A lysine on a loop of the target, NAD(P)H-dependent oxidoreductase subunit E from Pseudomonadota, sits where the heavy chain (HC) and light chain (LC) of an antibody Fv both reach it. The rest of the site consists mostly of helical surface and adjoining loops.

Target sequence: MSDIAKPTMAAYDRYVLVCAGKNCTHHGEGPALYEELKTKLKQLGLTEGKIVIKRGKVHCFGVCTAGPLLCVQPDGVWYYAVDSERLDKIIDMHLIGGQPVTEWVFHQGPRCHA

Starting Fv: VH: QVQLQESGPGLVKPSETLSLTCTVSGFKYPYGFKHWVRQAPGKGLEWLGVIHIYIPPQYNTPFTSRLTISVDTSKNQFSLKLSSVTAADTAVYYCARMELGALAHWGQGTLVTVSS VL: EIVLTQSPDFQSVTPKEKVTITCRASQSVSDKLHWYQQKPDQSPKLLIKHASTLESGIPSRFSGSGSGTDFTLTINSLEAEDAATYYCQQTYSFPYTFGQGTKLEIK

Predicted starting complex, target first:
């Protein structure tokens, strides 16, 4: 413990997580969406520079329906049924512009407003 | 590196239409939220509206009947038209682009004077 | 629509002093409150986004704090070049609105 150096993390603006589990979709749509996200972020120059978006995939969010599921942190915004068209709009409006695409949001939080 | 430049006539006659264009350069992303803001001489900033290709434009309430904001994606431009102008519309007009939820990029501004 | 009220409207300040400007929203805007600096005959320049996040290239003497309805811009050790008008802006809901501005002058 005392001989393990604490890692450092470069600054970033948002972290996007994609559910890659088998229970949310039928034909690998989650894993495919993750690879599409990864490719698009790189192509748009959003993995370094002025706007930095990190991404990852998870096995399960504990919400096993209406996939593909995607969340944006630290905003706490959760999207459902994210296909390629919705991903493009989320990247442009939310990740670059800072404005969630509220039509496709199913949760905001950690706790919802009354 | 994103740069914005307003262009258009500096003098407009009362009752006519004020028309401005903002040219965006250095843009790496497909599109973005594009805003118009104005400032009457000696006064504060007044938000006029915003456009994005994925949503209908949103206008500040007093301008909903006179203001049109549009985009020309082929020329990387967006425009403002304000009809039926009066002396009260004399102002410096700014175009601006939103990044991460704030107006990170501004044009230099252009003074439009409404006078006979 | 959400009204932003800044205080003070005007302040004359001695260099090296700490300056505090407040912005009060008529209803909660969460952290969707931003600060801009405007020098005479210049475009506004973004200083602080989301209440407290310093924009790239802005000197560290600028800081912001608050959430909900009460927000503060602080200039720690004022410099002569900081003479300007400062505006808060909310982007929580349409129509977006600016505060009326706070003008800082050097004594």
């Amino acid at each position: 413990m005392s001989d393990i150096a604490k890692p450092t993390m470069a600054a970033y603006d948002r972290y996007v997580l994609v559910c890659a589990g088998k229970n949310c979709t039928h034909h690998g749509e989650g894993p495919a969406l993750y690879e599409e996200l990864k490719t698009k972020l790189k192509q748009l120059g959003l993995t370094e520079g002025k706007i930095v978006i990190k991404r990852g995939k998870v096995h399960c969010f504990g919400v096993c329906t209406a996939g593909p599921l995607l969340c944006v942190q630290p905003d706490g915004v959760w999207y459902y049924a994210v296909d390629s068209e919705r991903l493009d709009k989320i990247i442009d409006m939310h990740l670059i512009g800072g404005q969630p695409v509220t039509e496709w949001v199913f949760h905001q939080g950690p706790r919802c407003h009354a | 590196q994103v740069q914005l430049q307003e262009s258009g006539p500096g003098l407009v006659k009362p009752s006519e239409t004020l028309s401005l264009t903002c040219t965006v350069s250095g843009f790496k992303y497909p599109y973005g939220f594009k805003h118009w803001v104005r400032q009457a001489p000696g006064k504060g900033l007044e938000w006029l509206g915003v456009i994005h290709i994925y949503i209908p434009p949103q206008y500040n309430t007093p301008f909903t009947s006179r203001l049109t904001i549009s985009v020309d994606t082929s020329k990387n431009q967006f425009s403002l038209k304000l009809s039926s102008v009066t002396a009260a519309d004399t102002a410096v007009y700014y175009c601006a682009r939103m990044e991460l939820g704030a107006l990170a990029h501004w044009g230099q501004g252009t003074l439009v004077t409404v006078s006979s | 629509e959400i009204v932003l009220t800044q205080s003070p409207d005007f302040q004359s300040v001695t260099p090296k002093e700490k300056v505090t400007i407040t912005c009060r929203a008529s209803q909660s805007v969460s952290d969707k409150l931003h600060w801009y600096q405007q020098k005479p005959d210049q475009s506004p320049k973004l200083l602080i986004k989301h209440a407290s996040t310093l924009e790239s290239g802005i000197p560290s003497r600028f800081s912001g704090s608050g959430s909900g309805t009460d927000f503060t811009l602080t200039i720690n050790s004022l410099e002569a070049e900081d003479a300007a008008t400062y505006y808060c802006q909310q982007t929580y809901s349409f129509p977006y609105t600016f505060g009326q501005g706070t003008k800082l002058e050097i004594k």

Numbering is sequential along each chain and follows no antibody scheme. All structures here are predictions, and every change in binding is a computational model's assessment of them, with nothing measured.

At the start, that lysine, target Lys50, forms salt bridges with HC Glu99 and LC Glu55 and a hydrogen bond with HC His105. The CDR-H3 backbone at HC Leu100 and Gly101 hydrogen-bonds to the target backbone at Ile96 and Gly97. CDR-H2 lies against the target helix bearing Lys89, Asp92 and Met93, while CDR-H1 supplies aromatic contacts. Each candidate is built on the baseline, the best design up to that point.

Candidate 1 carries HC Gly101→Gln, and predicted binding is much weaker. The glycine makes a main-chain hydrogen bond with target Gly97, whereas the glutamine variant cannot be placed reliably on the target. Such a close approach between backbones probably leaves little room for a side chain. The starting Fv remains the baseline.

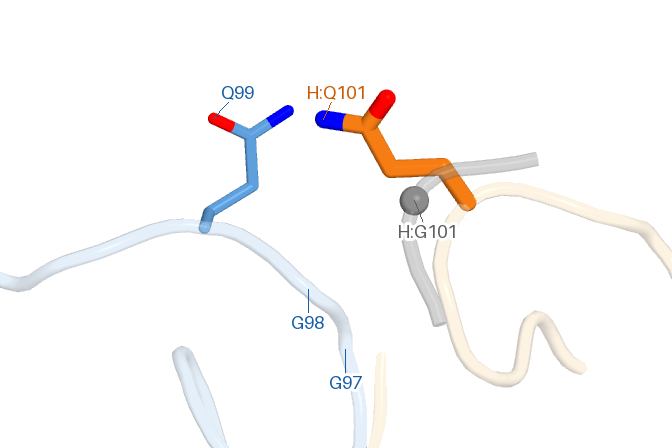
HC Gly101→Gln beside target Gly97, Gly98 and Gln99, with the old side chain in gray, the new one in orange and target residues in blue. These views use one predicted model apiece and draw its polar contacts as dashes; the description keeps to bonds found in a majority of the models.

Candidate 2, HC Tyr31→Gly/Met98→Gln, scores above the baseline. Position 31 in CDR-H1 only grazes target Asp92, as either tyrosine or glycine. In CDR-H3, the methionine rests against target Gln99, while the glutamine hydrogen-bonds to the backbone of target Gly97. An amide plausibly suits this exposed main chain, although neither substitution is tested alone. Both are carried forward.

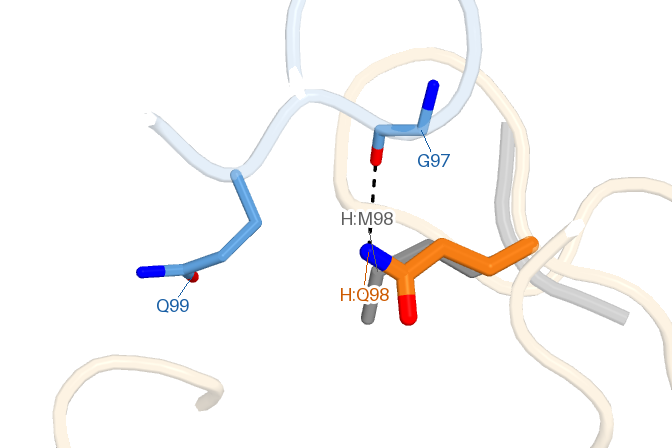
HC Met98→Gln with target Gly97 and Gln99.

For candidate 3, HC His52→Asn, the predicted effect is positive. This CDR-H2 histidine hydrogen-bonds to target Asp92 and presses against both Asp92 and Met93. Asparagine keeps the hydrogen bond without the packing, and elsewhere HC His105 settles against target Lys50. The smaller polar group may satisfy the aspartate with less crowding. This becomes the baseline.

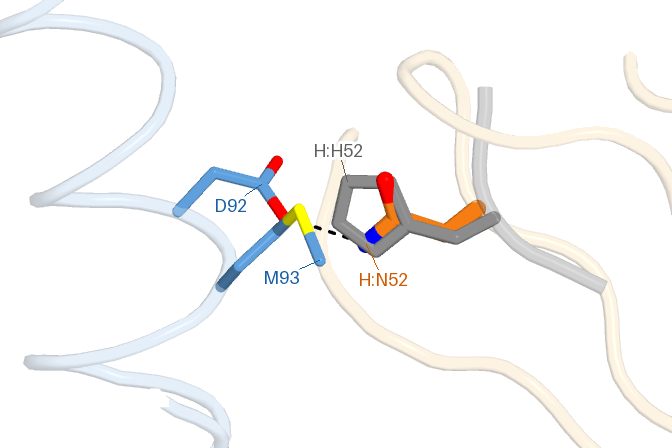
HC His52→Asn with target Asp92 and Met93.

Candidate 4 combines HC Tyr54→Glu/Leu100→His and scores far below the baseline. The tyrosine covers target Lys89, Asp92 and Met93, and the leucine lies against target Asp13 and Ile51. With both replaced, no dependable arrangement of the complex emerges. Lost nonpolar surface or a carboxylate near target Asp92 could be responsible, but the effects cannot be separated. Neither substitution is kept.

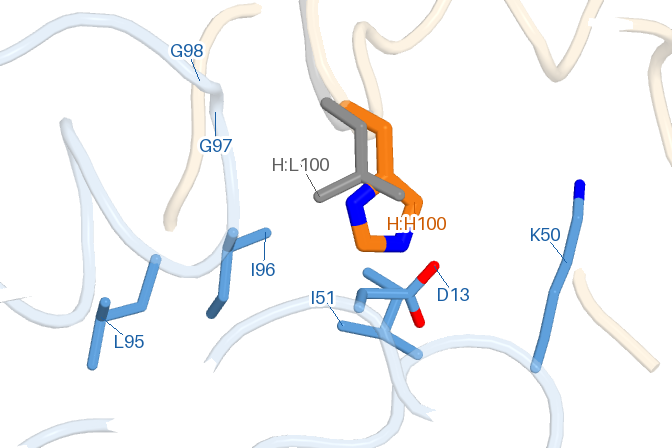
HC Leu100→His, overlaid on the earlier design's pose, among target residues including Asp13, Ile51 and Ile96.

With LC Glu55→Gln, candidate 5 has much weaker predicted binding. The CDR-L2 glutamate pairs with target Lys50, but the similarly sized, neutral glutamine finds no lasting contact. The salt bridge from HC Glu99 and the hydrogen bond from HC His105 to that lysine also disappear. The LC charge therefore seems to organize the whole polar cluster, and the glutamate stays.

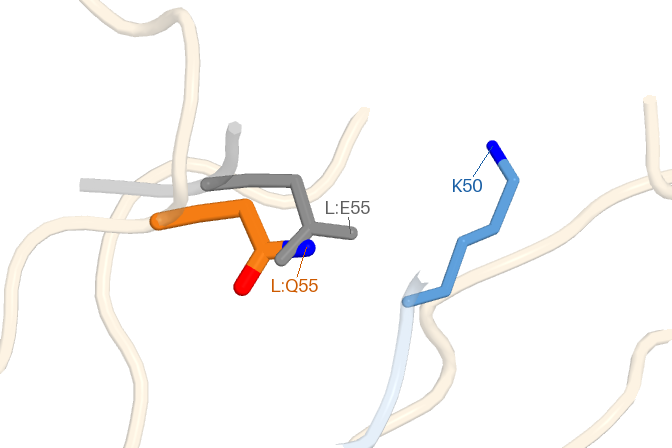
LC Glu55→Gln with target Lys50.

Candidate 6 introduces HC Leu100→Tyr, with a negative predicted effect. Tyrosine preserves the backbone bond to target Ile96 and the contact with Asp13, adds a hydrogen bond to Asp13 and reaches Arg14. It gives up leucine's contact with target Ile51, which HC Phe27 now touches. The larger ring may fit less comfortably, though the contacts do not clearly account for the decline. Leucine is retained.

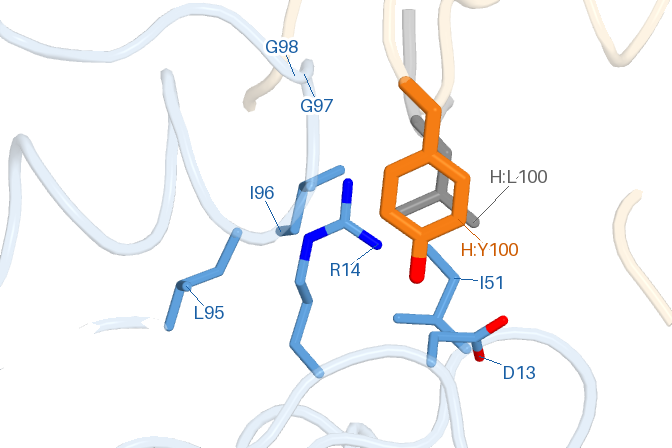
HC Leu100→Tyr among target residues including Asp13, Arg14, Ile51 and Ile96.

HC Asn52→Tyr puts candidate 7 far below the baseline. In place of asparagine's hydrogen bond to target Asp92, there is no trustworthy docking geometry to examine. Asparagine, histidine and tyrosine score progressively lower as they grow, which suggests a tight space against the target helix. The baseline is unchanged.

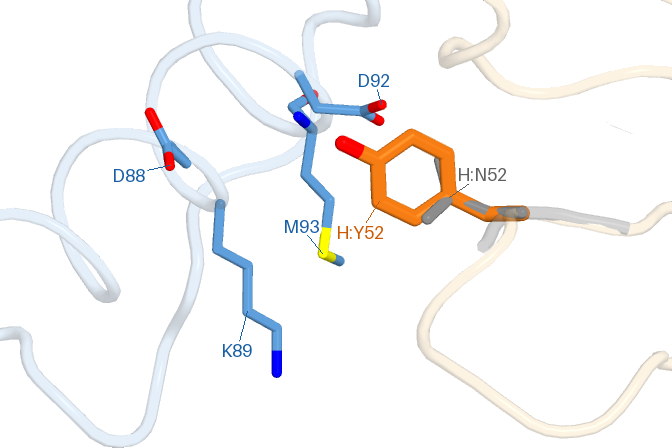
HC Asn52→Tyr, overlaid on the earlier design's pose, with target Asp88, Lys89, Asp92 and Met93.

Candidate 8, HC Tyr54→Phe, scores about level with the baseline. Both rings lie on target Lys89 and Asp92, with tyrosine also touching Met93 and phenylalanine touching Asp88 instead. The hydroxyl appears dispensable, as expected if the ring's main role is to cover the aliphatic parts of these side chains. With no clear gain, tyrosine stays.

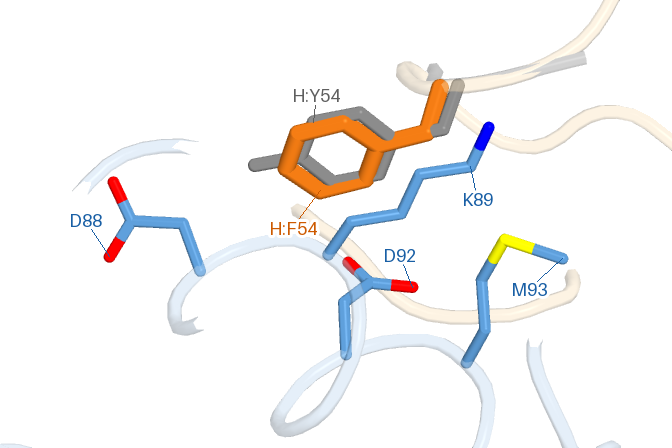
HC Tyr54→Phe with target Asp88, Lys89, Asp92 and Met93.

In candidate 9, HC Tyr54→Val makes predicted binding much weaker. The model no longer settles on a convincing complex. Valine is hydrophobic but short and branched, and it probably cannot span target Lys89, Asp92 and Met93 as the flat tyrosine ring does. The substitution is dropped.

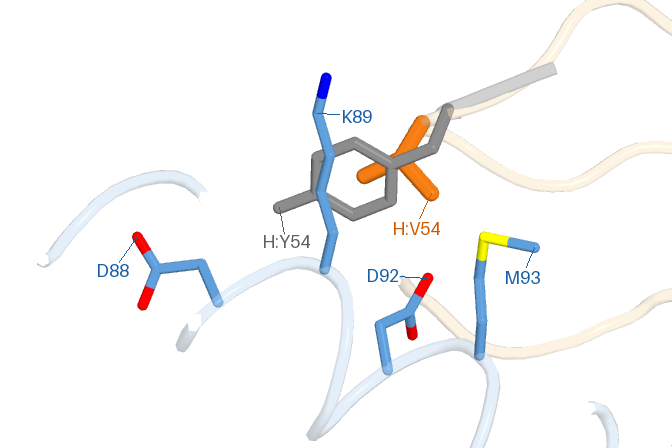
HC Tyr54→Val beside target Asp88, Lys89, Asp92 and Met93.

Candidate 10 carries HC Glu99→Ala, and the predicted effect is strongly negative. Glutamate offers its charge to target Lys50 while leaning on the neighboring Ile51. Alanine has neither the charge nor the reach, which may explain why this variant's placement on the target is uncertain. The baseline stands.

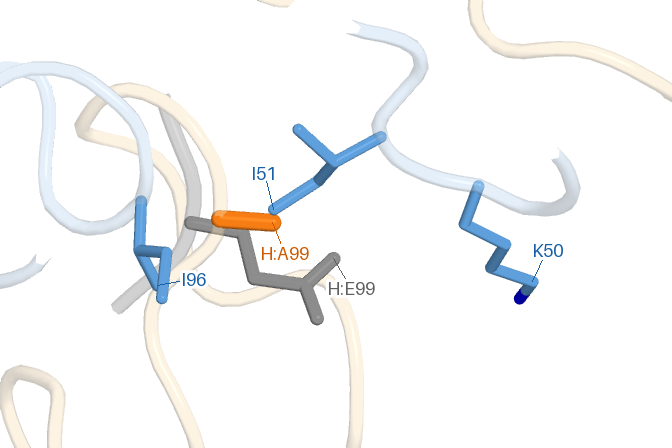
HC Glu99→Ala with target Lys50, Ile51 and Ile96.

Candidate 11, HC Gly101→Ala, scores far below the baseline. The backbone hydrogen bond to target Gly97 is lost, the alanine has no persistent partner, and the Fv shifts on the target. Together with the glutamine result, this suggests that even a methyl group is too much here, or that the loop needs a conformation that only glycine adopts easily. Glycine is kept.

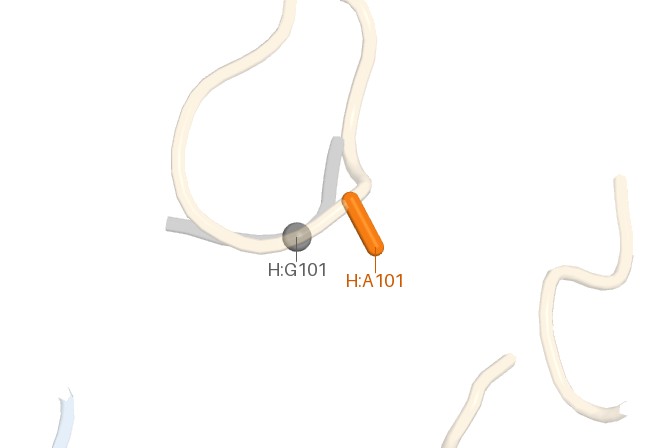
HC Gly101→Ala, with the old binder overlaid on the new pose and no target residue near enough to be drawn.

With HC Ile53→Lys, candidate 12 has stronger predicted binding. The CDR-H2 isoleucine only brushes target Asp92, and the lysine holds no stable contact, so direct interactions do not explain the gain. A charged side chain may be more comfortable in solvent, or may complement nearby target aspartates at a distance. The lysine joins the baseline.

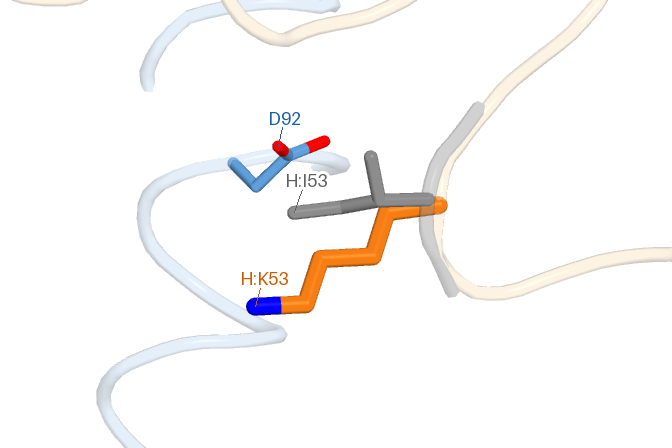
HC Ile53→Lys with target Asp92.

Candidate 13 introduces LC Phe94→Tyr, leaving predicted binding essentially unchanged. The CDR-L3 phenylalanine does not consistently meet the target. Tyrosine just reaches target Gln99, and LC Tyr96 gains a hydrogen bond to the same residue. Polar contacts at an interface edge compete with water, which may be why these add so little. The substitution is not adopted.

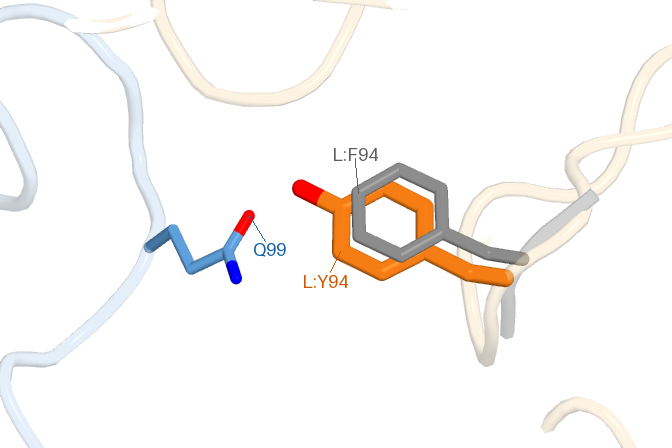
LC Phe94→Tyr with target Gln99.

For candidate 14, HC Lys28→Leu, the predicted effect is neutral. Either side chain at this CDR-H1 position rests on target Leu44. The methylene groups of lysine apparently serve about as well as leucine, with little role for the charge. Lysine remains in the baseline.

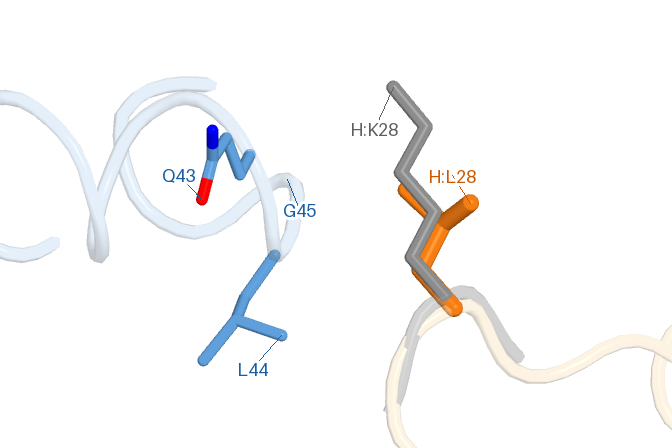
HC Lys28→Leu with target Gln43, Leu44 and Gly45.

HC Glu99→Phe gives candidate 15 much weaker predicted binding. The ring lies against target Ile51 and Ile96, but target Lys50 loses its salt bridges to this position and LC Glu55, along with its hydrogen bond to HC His105. HC Lys28 also leaves target Leu44. New hydrogen bonds from LC Tyr96 and the LC Thr91 backbone to target Gln99, and a contact between HC Tyr54 and target Asp88, do not compensate. As with alanine, the missing carboxylate is the likely cause, and glutamate is retained.

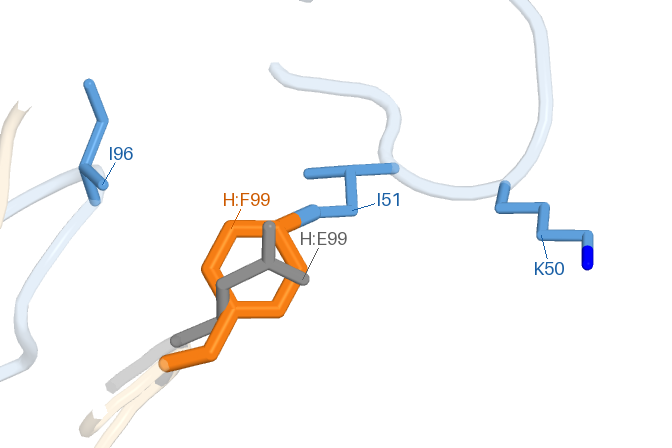
HC Glu99→Phe beside target Lys50, Ile51 and Ile96.

Candidate 16, HC Tyr54→Trp, scores below the baseline. Tryptophan keeps tyrosine's contacts with target Lys89, Asp92 and Met93, extends to Glu85 and Asp88, and hydrogen-bonds to Asp92. The wider footprint offers no obvious reason for the decline, though covering acidic groups may carry a desolvation cost. A single six-membered ring seems the best match among the residues tried, and tyrosine stays.

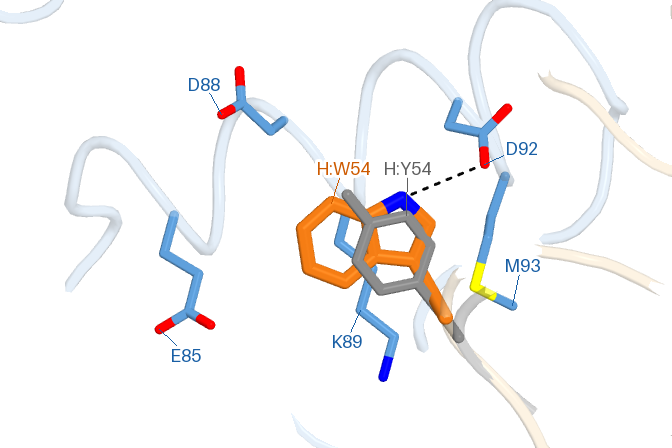
HC Tyr54→Trp with target Glu85, Asp88, Lys89, Asp92 and Met93.

Candidate 17 combines HC Tyr29→Phe/Leu100→Ile, with a strongly negative predicted effect. In the baseline, HC Tyr29 nestles against target Leu44, Asp92 and Ile96 and hydrogen-bonds to Asp92, while phenylalanine maintains none of this. Isoleucine reproduces leucine's contact with target Asp13 and backbone bond to Ile96, and LC Tyr96 gains a hydrogen bond to target Gln99. The pattern points toward the lost hydroxyl, but a cost from isoleucine cannot be excluded. Both substitutions are set aside.

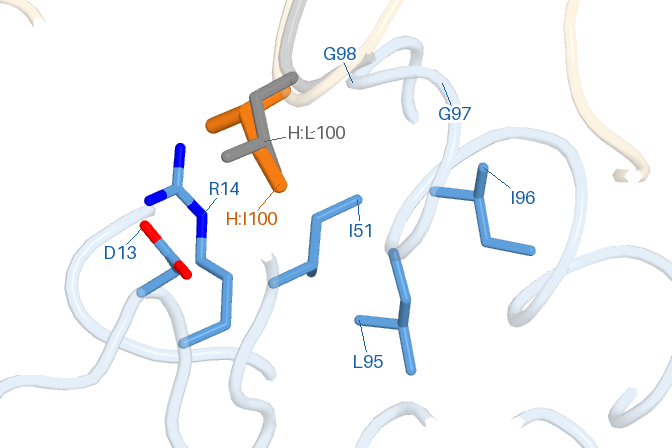
HC Leu100→Ile among target residues including Asp13, Ile51 and Ile96.

In candidate 18, HC Lys28→Leu/Ile55→Glu, predicted binding is weaker. HC position 28 still touches target Leu44, and HC position 55 keeps its contact with target Met93 while gaining a salt bridge to Lys89. However, the hydrogen bonds from HC Asn52 to target Asp92 and from HC His105 to target Lys50 are lost. Since the leucine alone is neutral, the glutamate is the probable cause, perhaps because its new pairing pulls CDR-H2 out of place. Neither is carried forward.

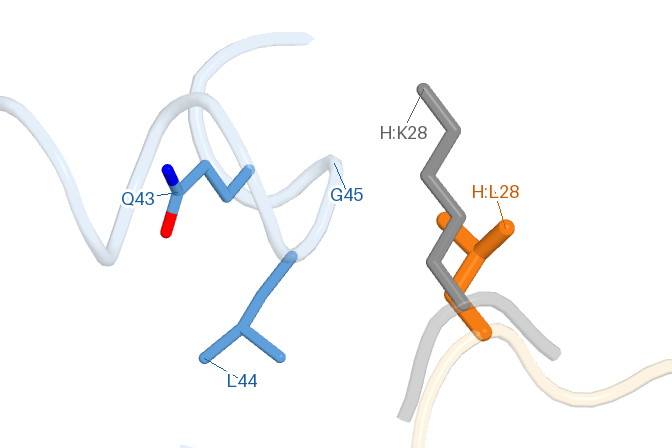
HC Lys28→Leu beside target Gln43, Leu44 and Gly45.

The best design of the series is candidate 12, which differs from the start by HC Tyr31→Gly/His52→Asn/Ile53→Lys/Met98→Gln. It scores far above the starting Fv, and its interface is predicted with confidence.

Final Fv: VH: QVQLQESGPGLVKPSETLSLTCTVSGFKYPGGFKHWVRQAPGKGLEWLGVINKYIPPQYNTPFTSRLTISVDTSKNQFSLKLSSVTAADTAVYYCARQELGALAHWGQGTLVTVSS VL: EIVLTQSPDFQSVTPKEKVTITCRASQSVSDKLHWYQQKPDQSPKLLIKHASTLESGIPSRFSGSGSGTDFTLTINSLEAEDAATYYCQQTYSFPYTFGQGTKLEIK

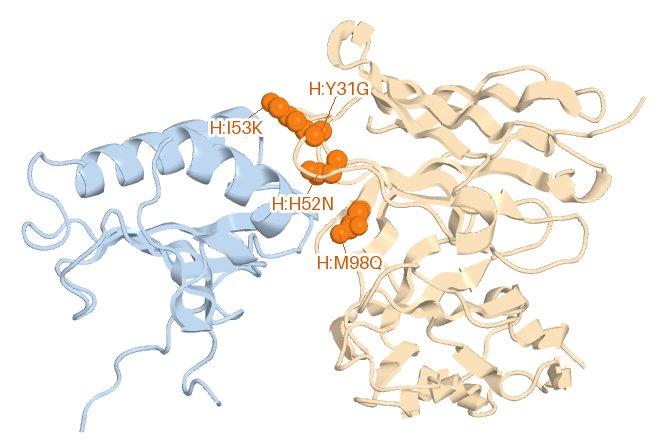
The whole final complex, with the target in pale blue, the binder in pale orange and the side chains that differ from the start as orange spheres.

Against this target, the predictions favor a binder that surrounds target Lys50 with carboxylates at HC Glu99 and LC Glu55, supported by HC His105. They also favor a close backbone pairing with target Ile96 and Gly97, with glycine at HC 101 and leucine preferred over tyrosine at HC 100. HC Gln98 adds a hydrogen bond to that stretch, although its benefit is seen only together with HC Gly31.

Along the target helix, the preferred arrangement offers Asp92 hydrogen bonds from a compact HC Asn52, from HC Tyr29 and from the HC Gly32 backbone. Tyrosine or phenylalanine at HC 54 covers the helix, nonpolar HC Phe33 and Ile55 meet target Met93, and lysine is favored over isoleucine at HC 53 despite having no fixed partner. HC 28 and LC 94 tolerate the substitutions tried. The predictions argue against removing either acid near target Lys50, adding a side chain at HC 101, enlarging HC 52, making HC 54 much smaller or larger, and probably placing an acid at HC 55. Extra contacts bring no predicted benefit here when they come at the expense of the polar networks around target Lys50 and Asp92.